# A minibinder against an integrase DNA-binding domain-containing protein

The target is an integrase DNA-binding domain-containing protein from Paraglaciecola, possibly just one domain of it.

Target sequence: MPENRLKFTLRRLEKLEPVVKRTKFYDTENKGLVLEMFPTGAKFFRTIKRDGSSNRLITVTIGEFPSVTVEMAIKRHCELISEIINGID

The site lies across the target's strands and adjoining loops. F38 and F44 form an aromatic patch, P39 and T40 sit in the loop between them, and R22, K24, E36 and R46 make a mostly positive cluster.

Starting binder, 83 residues: GIISLTEEIIKIFEKRGERKGVEAAKEFKEDVKKYSGEELKRAWLKALHPLIEAILEADPEDDPDDPDWVKILELMVEIQKLL

Folding the sequences together gives this model.
Amino acid sequence: MPENRLKFTLRRLEKLEPVVKRTKFYDTENKGLVLEMFPTGAKFFRTIKRDGSSNRLITVTIGEFPSVTVEMAIKRHCELISEIINGID
Amino acid sequence: GIISLTEEIIKIFEKRGERKGVEAAKEFKEDVKKYSGEELKRAWLKALHPLIEAILEADPEDDPDDPDWVKILELMVEIQKLL
Repeated sequence: MPENRLKFTLRRLEKLEPVVKRTKFYDTENKGLVLEMFPTGAKFFRTIKRDGSSNRLITVTIGEFPSVTVEMAIKRHCELISEIINGID
Repeated sequence: GIISLTEEIIKIFEKRGERKGVEAAKEFKEDVKKYSGEELKRAWLKALHPLIEAILEADPEDDPDDPDWVKILELMVEIQKLL
């Protein structure tokens, strides 16, 4: 049974089964990179990171698959993680 | 119909003070008045992104069980069924 964890690729994300409520899927290759699937069928990439100093969950929406590609999402995710670690946002 | 479902979405975004959601939903409401068939379906596909983005921005701590966001998503699914 997959635990909503998979390596993000175009083919795998296209094959995700429809959901009845908002459901998060987690990239095995990039910690904190998430694809959230909506009951409309929409799929959004998000970066989720716990801020160690405040212990708060920081979430940032990257954009909608497939207009935002997996490669684009990974690049933006890495930039966001760096910004969060360095305290920029 | 589609207009009444969209009006319910607008009311929820207005109640929550979510201006981007109100704007996206009002734009789609105007499109419903202008378009039908494939043009209306295309207008809906354009509206999906900003409507969902408005929900995500309104709840950055991500409470997926918030009854207002659940209701908006249900209304959006109902609109899709009519297209």

The binder meets this surface with helix 3, helix 4 and the loop joining them. All structures and binding outcomes described here come from computation, and none has been measured. Each mutant is built on, and compared with, the best design so far, called the reference.

## The binder's contact helices and connecting loop

What happens with L56→I in helix 3 and E61→K in the loop? Predicted affinity stays about level, and neither mutation is kept. The isoleucine still rests on target F38 and F44 but loses leucine's contact with R46. The lysine gives up a salt bridge to target R56, which suggests that this bridge is dispensable.

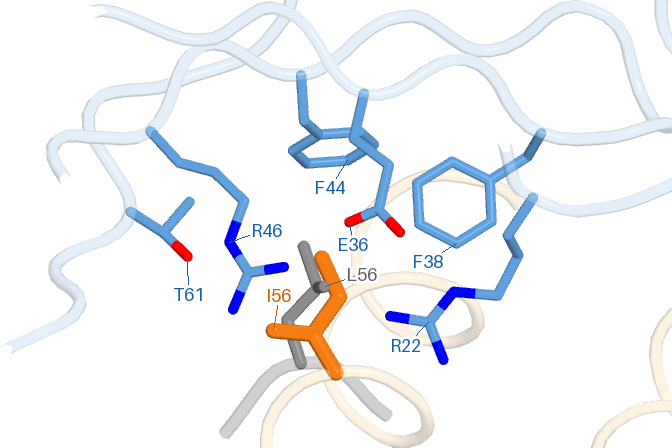
L56→I near target F38, F44 and R46, with the old side chain gray, the new one orange and target residues blue. Here and below, any dashes link polar atoms that lie close in one sampled model; the text follows the consensus of the predictions, so the two can differ.

How does the binder respond to I52→V in helix 3 with D62→Q in the loop? Computed binding goes down sharply, and the mutant cannot be placed reliably. In the reference, binder I52 covers target F38 and F44, while binder D62 forms salt bridges with target R22, K24 and R46. Reduced hydrophobic cover, the lost charge or both could be responsible.

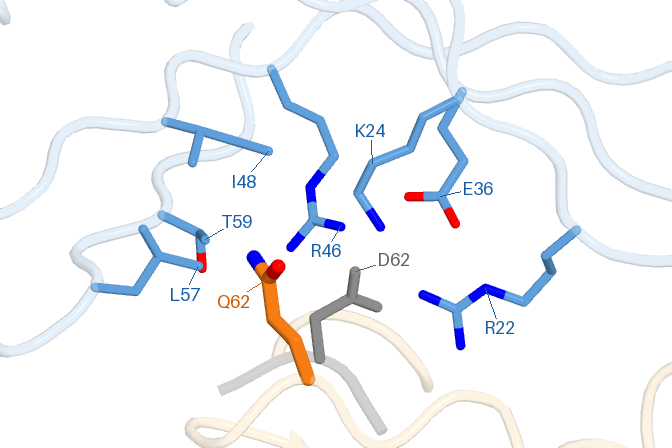
D62→Q, overlaid on the reference pose, near target R22, K24, E36 and R46.

What does Q80→M do in helix 4? It is predicted to impair binding severely, leaving no dependable pose. Binder Q80 lies against target T40 and hydrogen-bonds to its backbone. Methionine has a similar length but lacks the amide, so that bond probably matters.

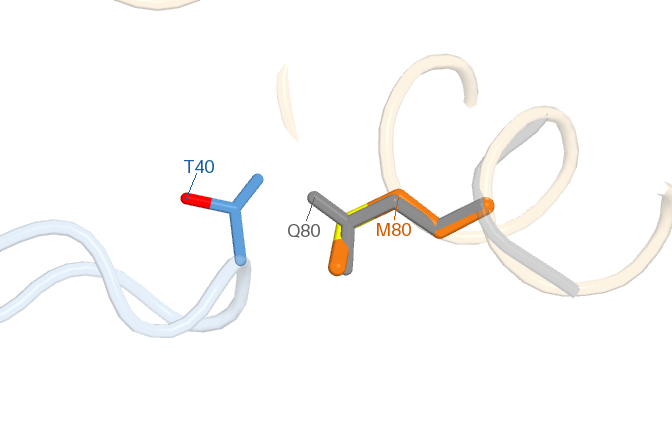
Q80→M, overlaid on the reference pose, beside target T40.

What follows from L48→F in helix 3 and L73→H in helix 4? Predicted affinity falls steeply, and the docking becomes uncertain. Binder L48 normally touches target T40, and binder L73 sits against target R22, F38 and P39. Rigid rings may fit poorly in place of these leucines, though neither mutation can be singled out.

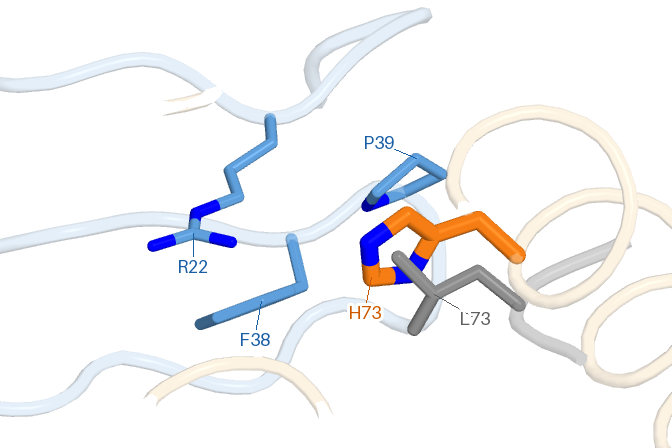
L73→H beside target R22, F38 and P39.

And the loop mutation E61→W alone? This mutant is predicted to bind far worse, with no settled placement. It removes the charge that pairs with target R56, but so does the tolerated mutant carrying lysine here. Tryptophan's bulk or its effect on the loop is a likelier cause, at least in this sequence.

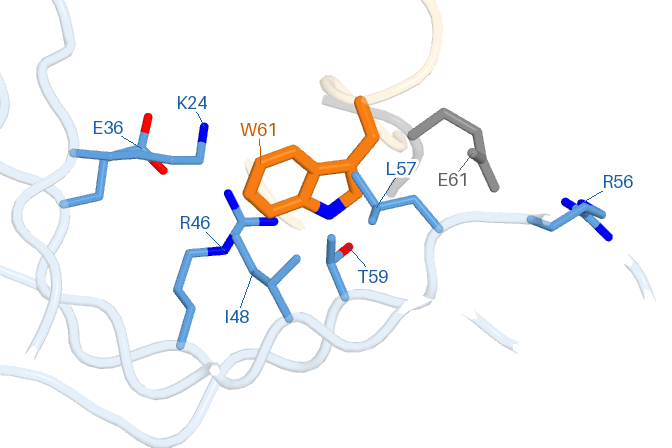
E61→W, overlaid on the reference pose, near target R46, R56 and T59.

## Helix 3 and the rim of the interface

What is the effect of L48→N in helix 3? It is predicted to improve binding, and the mutant becomes the reference. Leucine presses against target T40, whereas asparagine only grazes T40 and A42. The contacts do not explain the gain, although a small polar group may suit this edge position.

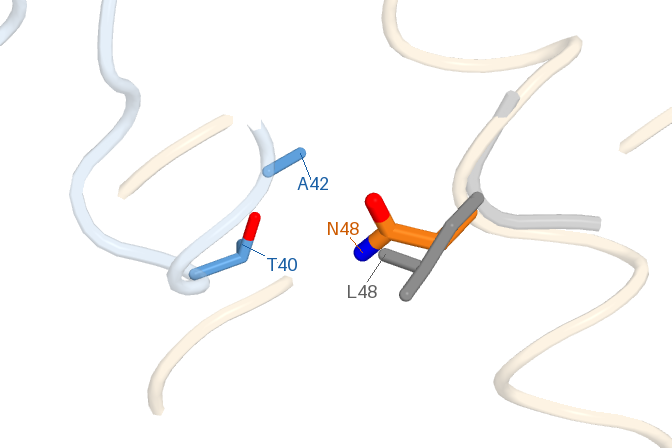
L48→N beside target T40 and A42.

What if the same position changes again, with N48→D? Computed binding drops a long way, and no reliable complex emerges, so N48 stays. Aspartate is nearly the same shape as the asparagine that skims target T40 and A42. Its charge is therefore the likely problem, perhaps through repulsion from target E64.

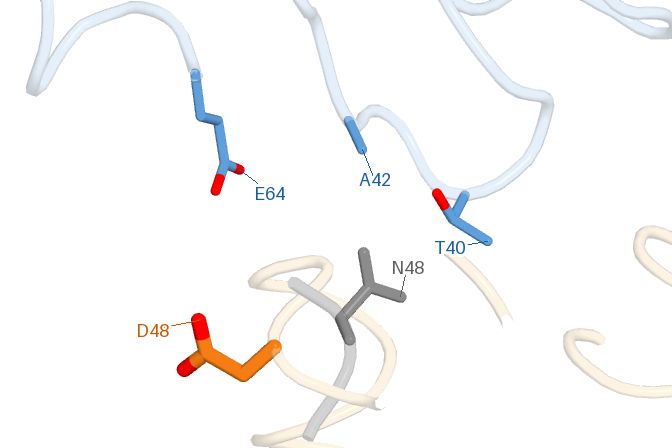
N48→D near target T40, A42 and E64.

How do E53→M in helix 3 and P60→K in the loop fare? Predicted affinity rises, and both are carried forward. Binder E53 has no lasting contact, but methionine reaches target F44 and T61, plausibly extending the hydrophobic interface. The lysine loses proline's faint touch on target T59, and its share in the result is unknown.

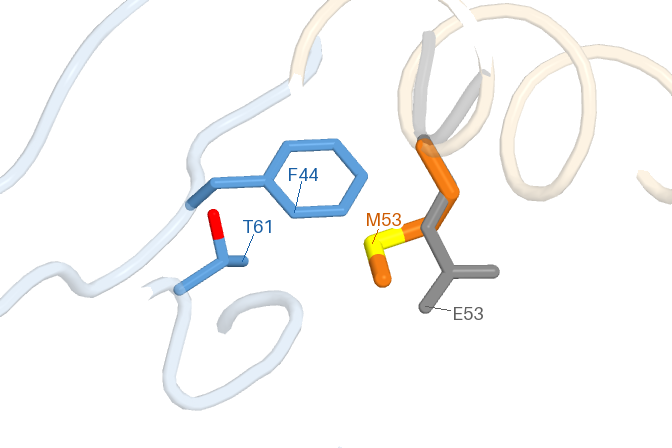
E53→M beside target F44 and T61.

What comes of N48→Q in helix 3 together with L73→D in helix 4? Computed binding hardly moves, and the reference stands. Binder N48 by now hydrogen-bonds to target T40, and glutamine keeps that bond while adding packing. The aspartate stays against target F38 and P39 and replaces leucine's packing on R22 with a salt bridge. Binder M76 loses contact with target T40, so gains and losses may cancel.

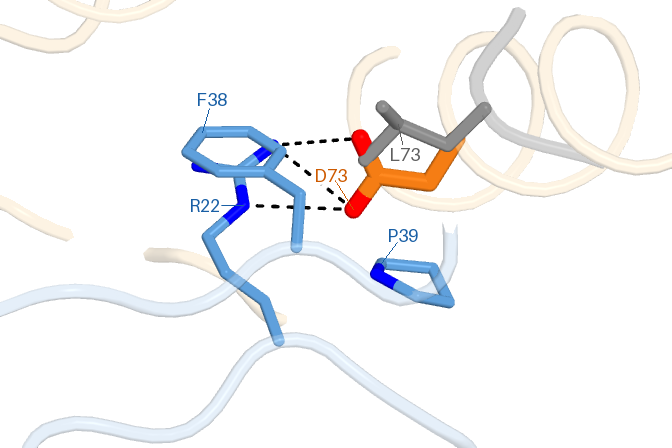
L73→D beside target R22, F38 and P39.

What about M53→E in helix 3 with V70→T in helix 4? The pair is predicted to impair binding and is dropped. Glutamate merely brushes target F44, where methionine covers F44 and T61, and binder P64 also leaves target R22. Binder position 70 has no steady contact in either form. This supports the inference that M53 contributes to the earlier gain.

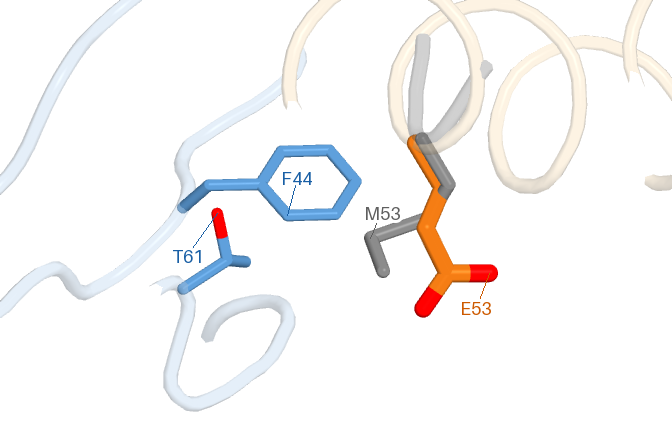
M53→E beside target F44 and T61.

How do L45→K and P50→A, both in helix 3, affect the design? It is predicted to bind better, and both join the reference. Neither position holds a target contact before or after, so contacts offer no explanation. Replacing proline may steady the helix, and lysine may suit a solvent-facing position, but their effects are not separated.

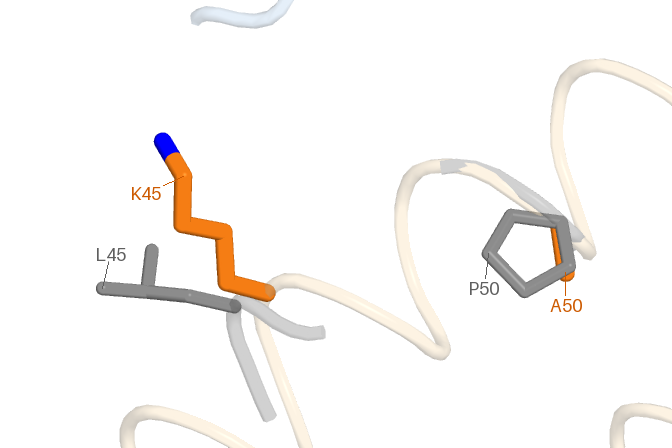
L45→K and P50→A, with no target residue near enough to be drawn.

## The target's aromatic patch and charged cluster

What happens when helix 3 takes H49→T and L56→K? Predicted affinity falls markedly. Threonine preserves histidine's contact with target F44 and its hydrogen bond to target E64. Lysine pairs with target E36 and touches F38 and T61, but loses leucine's packing on F44 and R46 and brings a positive charge close to R46. Binder P64 also loses target R22. The lysine looks the likelier cause, though it is not tested alone.

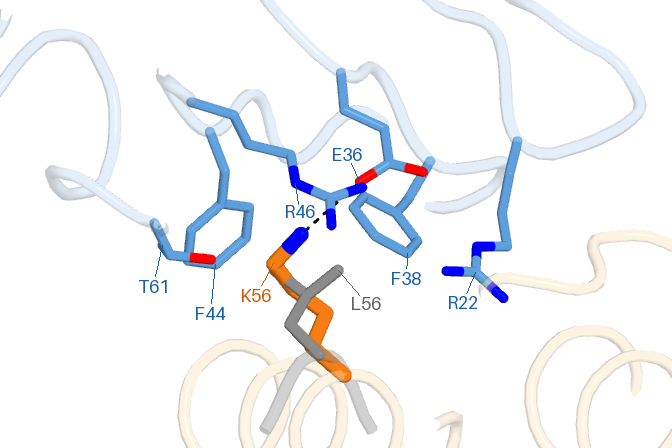
L56→K among target E36, F38, F44 and R46.

Where do I52→K in helix 3 and D62→S in the loop lead? The mutant is predicted to bind much worse, and its pose shifts. Lysine keeps target F44 but leaves F38 and forms a salt bridge with target E64. Serine hydrogen-bonds to target E36 and R46, replacing aspartate's bridges to R22, K24 and R46.

Binder L56 and D59 gain backbone hydrogen bonds with target R46, while D59 approaches the like-charged target E36. Binder N48 loses its bond to target T40, and binder H49 parts from target F44 and E64. The new polar contacts apparently cannot make up for the losses.

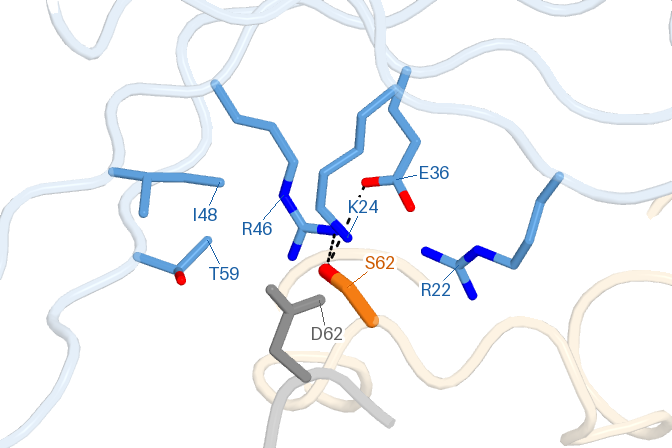
D62→S near target R22, K24, E36 and R46.

What do T6→I in helix 1 and P64→E in the loop bring? Predicted affinity is essentially unchanged, so neither is retained. Binder position 6 makes no steady contact either way. The new glutamate keeps proline's contact with target R22 and adds a salt bridge to K24, but its closeness to target E36 may offset that attraction.

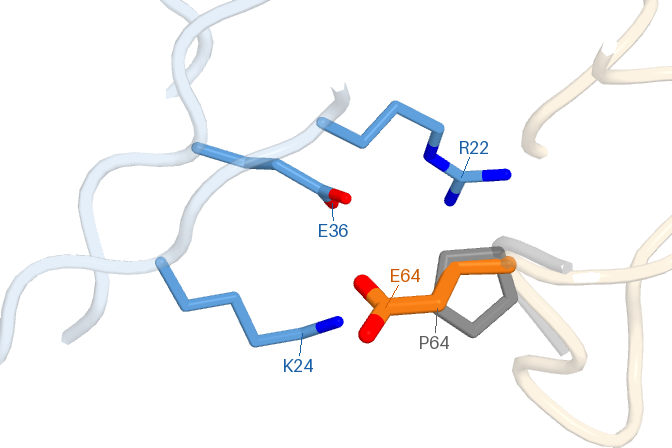
P64→E near target R22, K24 and E36.

How does L56→S in helix 3 combine with E61→W in the loop? Computed binding goes down. Serine scarcely reaches target F38, R46 and T61, and the loss of leucine's packing on F38, F44 and R46 is a plausible cause. Binder E61 has no stable partner in this reference, whereas tryptophan lies against target R56, so the large ring can be accommodated in some settings.

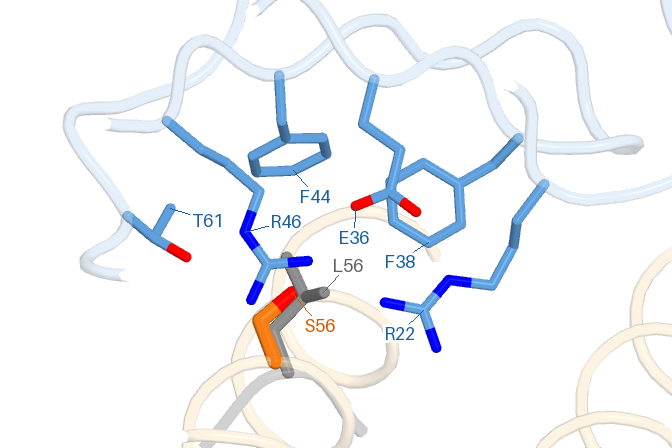
L56→S near target F38, F44, R46 and T61.

What results from I52→W and L56→Q in helix 3? Together they are predicted to impair binding greatly, and no trustworthy pose remains. Both original side chains rest on target F38 and F44. Tryptophan may crowd this patch while glutamine makes its cover more polar, and either could account for the result.

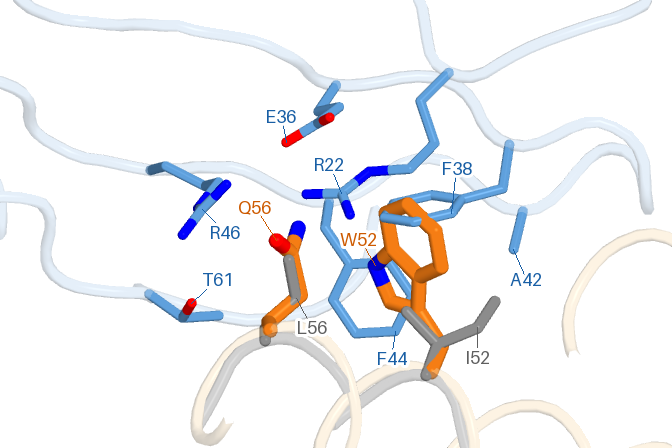
I52→W and L56→Q, overlaid on the reference pose, near target F38, F44 and R46.

## Nonpolar contacts along the loop and helices

What does P64→L do in the loop? Computed binding holds about steady, and proline stays. Leucine leans on target R22 just as proline and glutamate do, suggesting that this contact accepts quite different side chains.

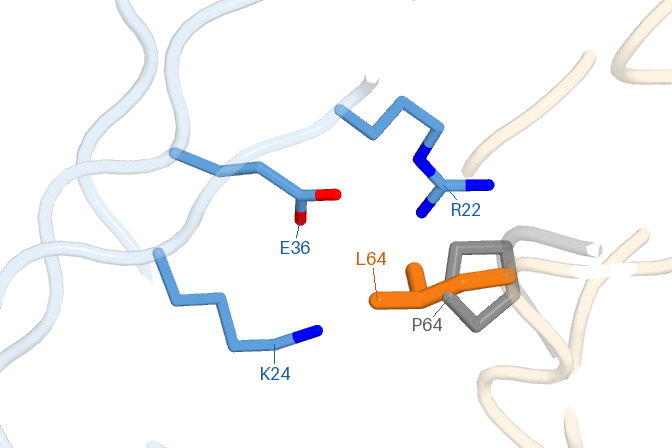
P64→L near target R22, K24 and E36.

How does the design fare with L56→F in helix 3 and E61→Y in the loop? It is predicted to bind about as well as the reference, which is retained. Phenylalanine keeps leucine's contacts with target F38, F44 and R46 and adds T61, while binder V77 loses target T40. Tyrosine, like the glutamate it replaces, finds no steady partner. Binder position 56 seems to accept several sizeable hydrophobic shapes.

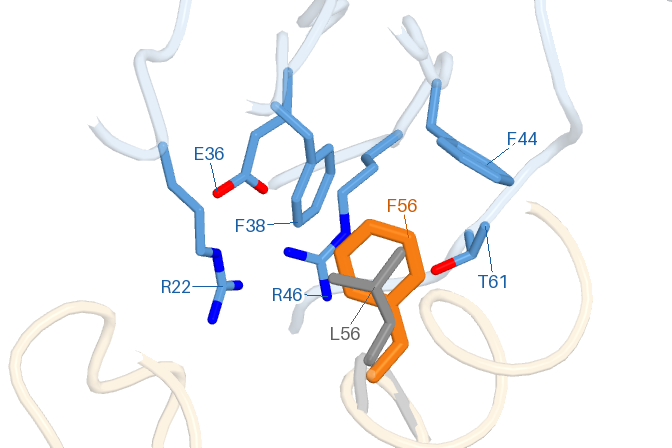
L56→F among target F38, F44, R46 and T61.

What is the effect of V77→I in helix 4? Predicted affinity shows little change, and valine stays. Both side chains sit against target P39 and T40, so the extra carbon appears to fit without adding anything useful.

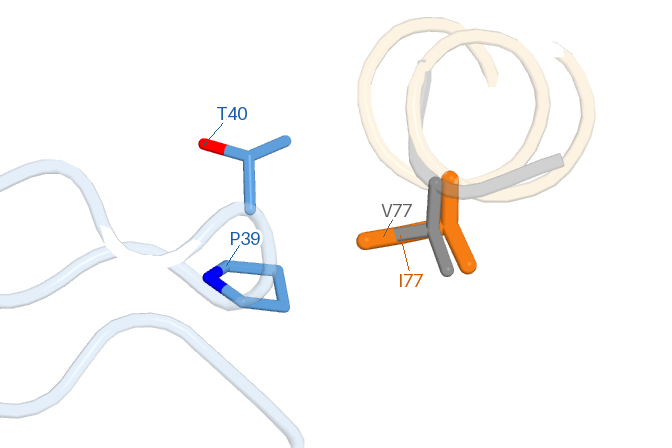
V77→I beside target P39 and T40.

## The whole interface

The best design carries L45→K, L48→N, P50→A, E53→M and P60→K. It is predicted to bind far better than the starting binder, and its interface is modelled with confidence.

Final sequence: GIISLTEEIIKIFEKRGERKGVEAAKEFKEDVKKYSGEELKRAWKKANHALIMAILEADKEDDPDDPDWVKILELMVEIQKLL

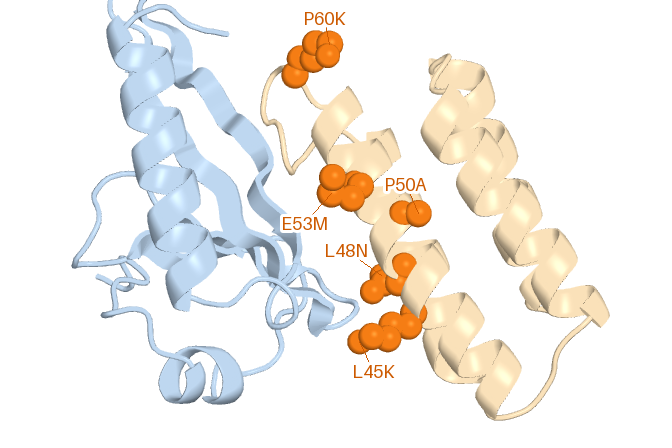
The final complex, with the target pale blue, the binder pale orange and side chains that differ from the start as orange spheres.

The predictions favor hydrophobic cover over target F38 and F44, supplied by binder I52, M53 and L56. Isoleucine and phenylalanine appear tolerated at binder position 56, but every mutant with a polar or charged residue there is predicted to bind worse, as is every mutant that replaces I52. All of these carry a second mutation, so the lessons are inferences. Nearby, binder H49 touches target F44 and hydrogen-bonds to target E64.

At the charged cluster, the predictions favor an acidic side chain at binder position 62, facing target R22, K24 and R46. In the final design, binder D59 also pairs with target R22. Around target P39 and T40, binder L73, M76 and V77 provide packing, and neutral amides at binder positions 48 and 80 supply hydrogen bonds to T40. Away from these contacts, binder K45 and A50 are favored as a pair.

The predictions argue against aspartate at binder position 48, methionine at 80 and, in the starting sequence at least, tryptophan at 61. They also discourage giving up cover of the aromatic patch in exchange for a new salt bridge.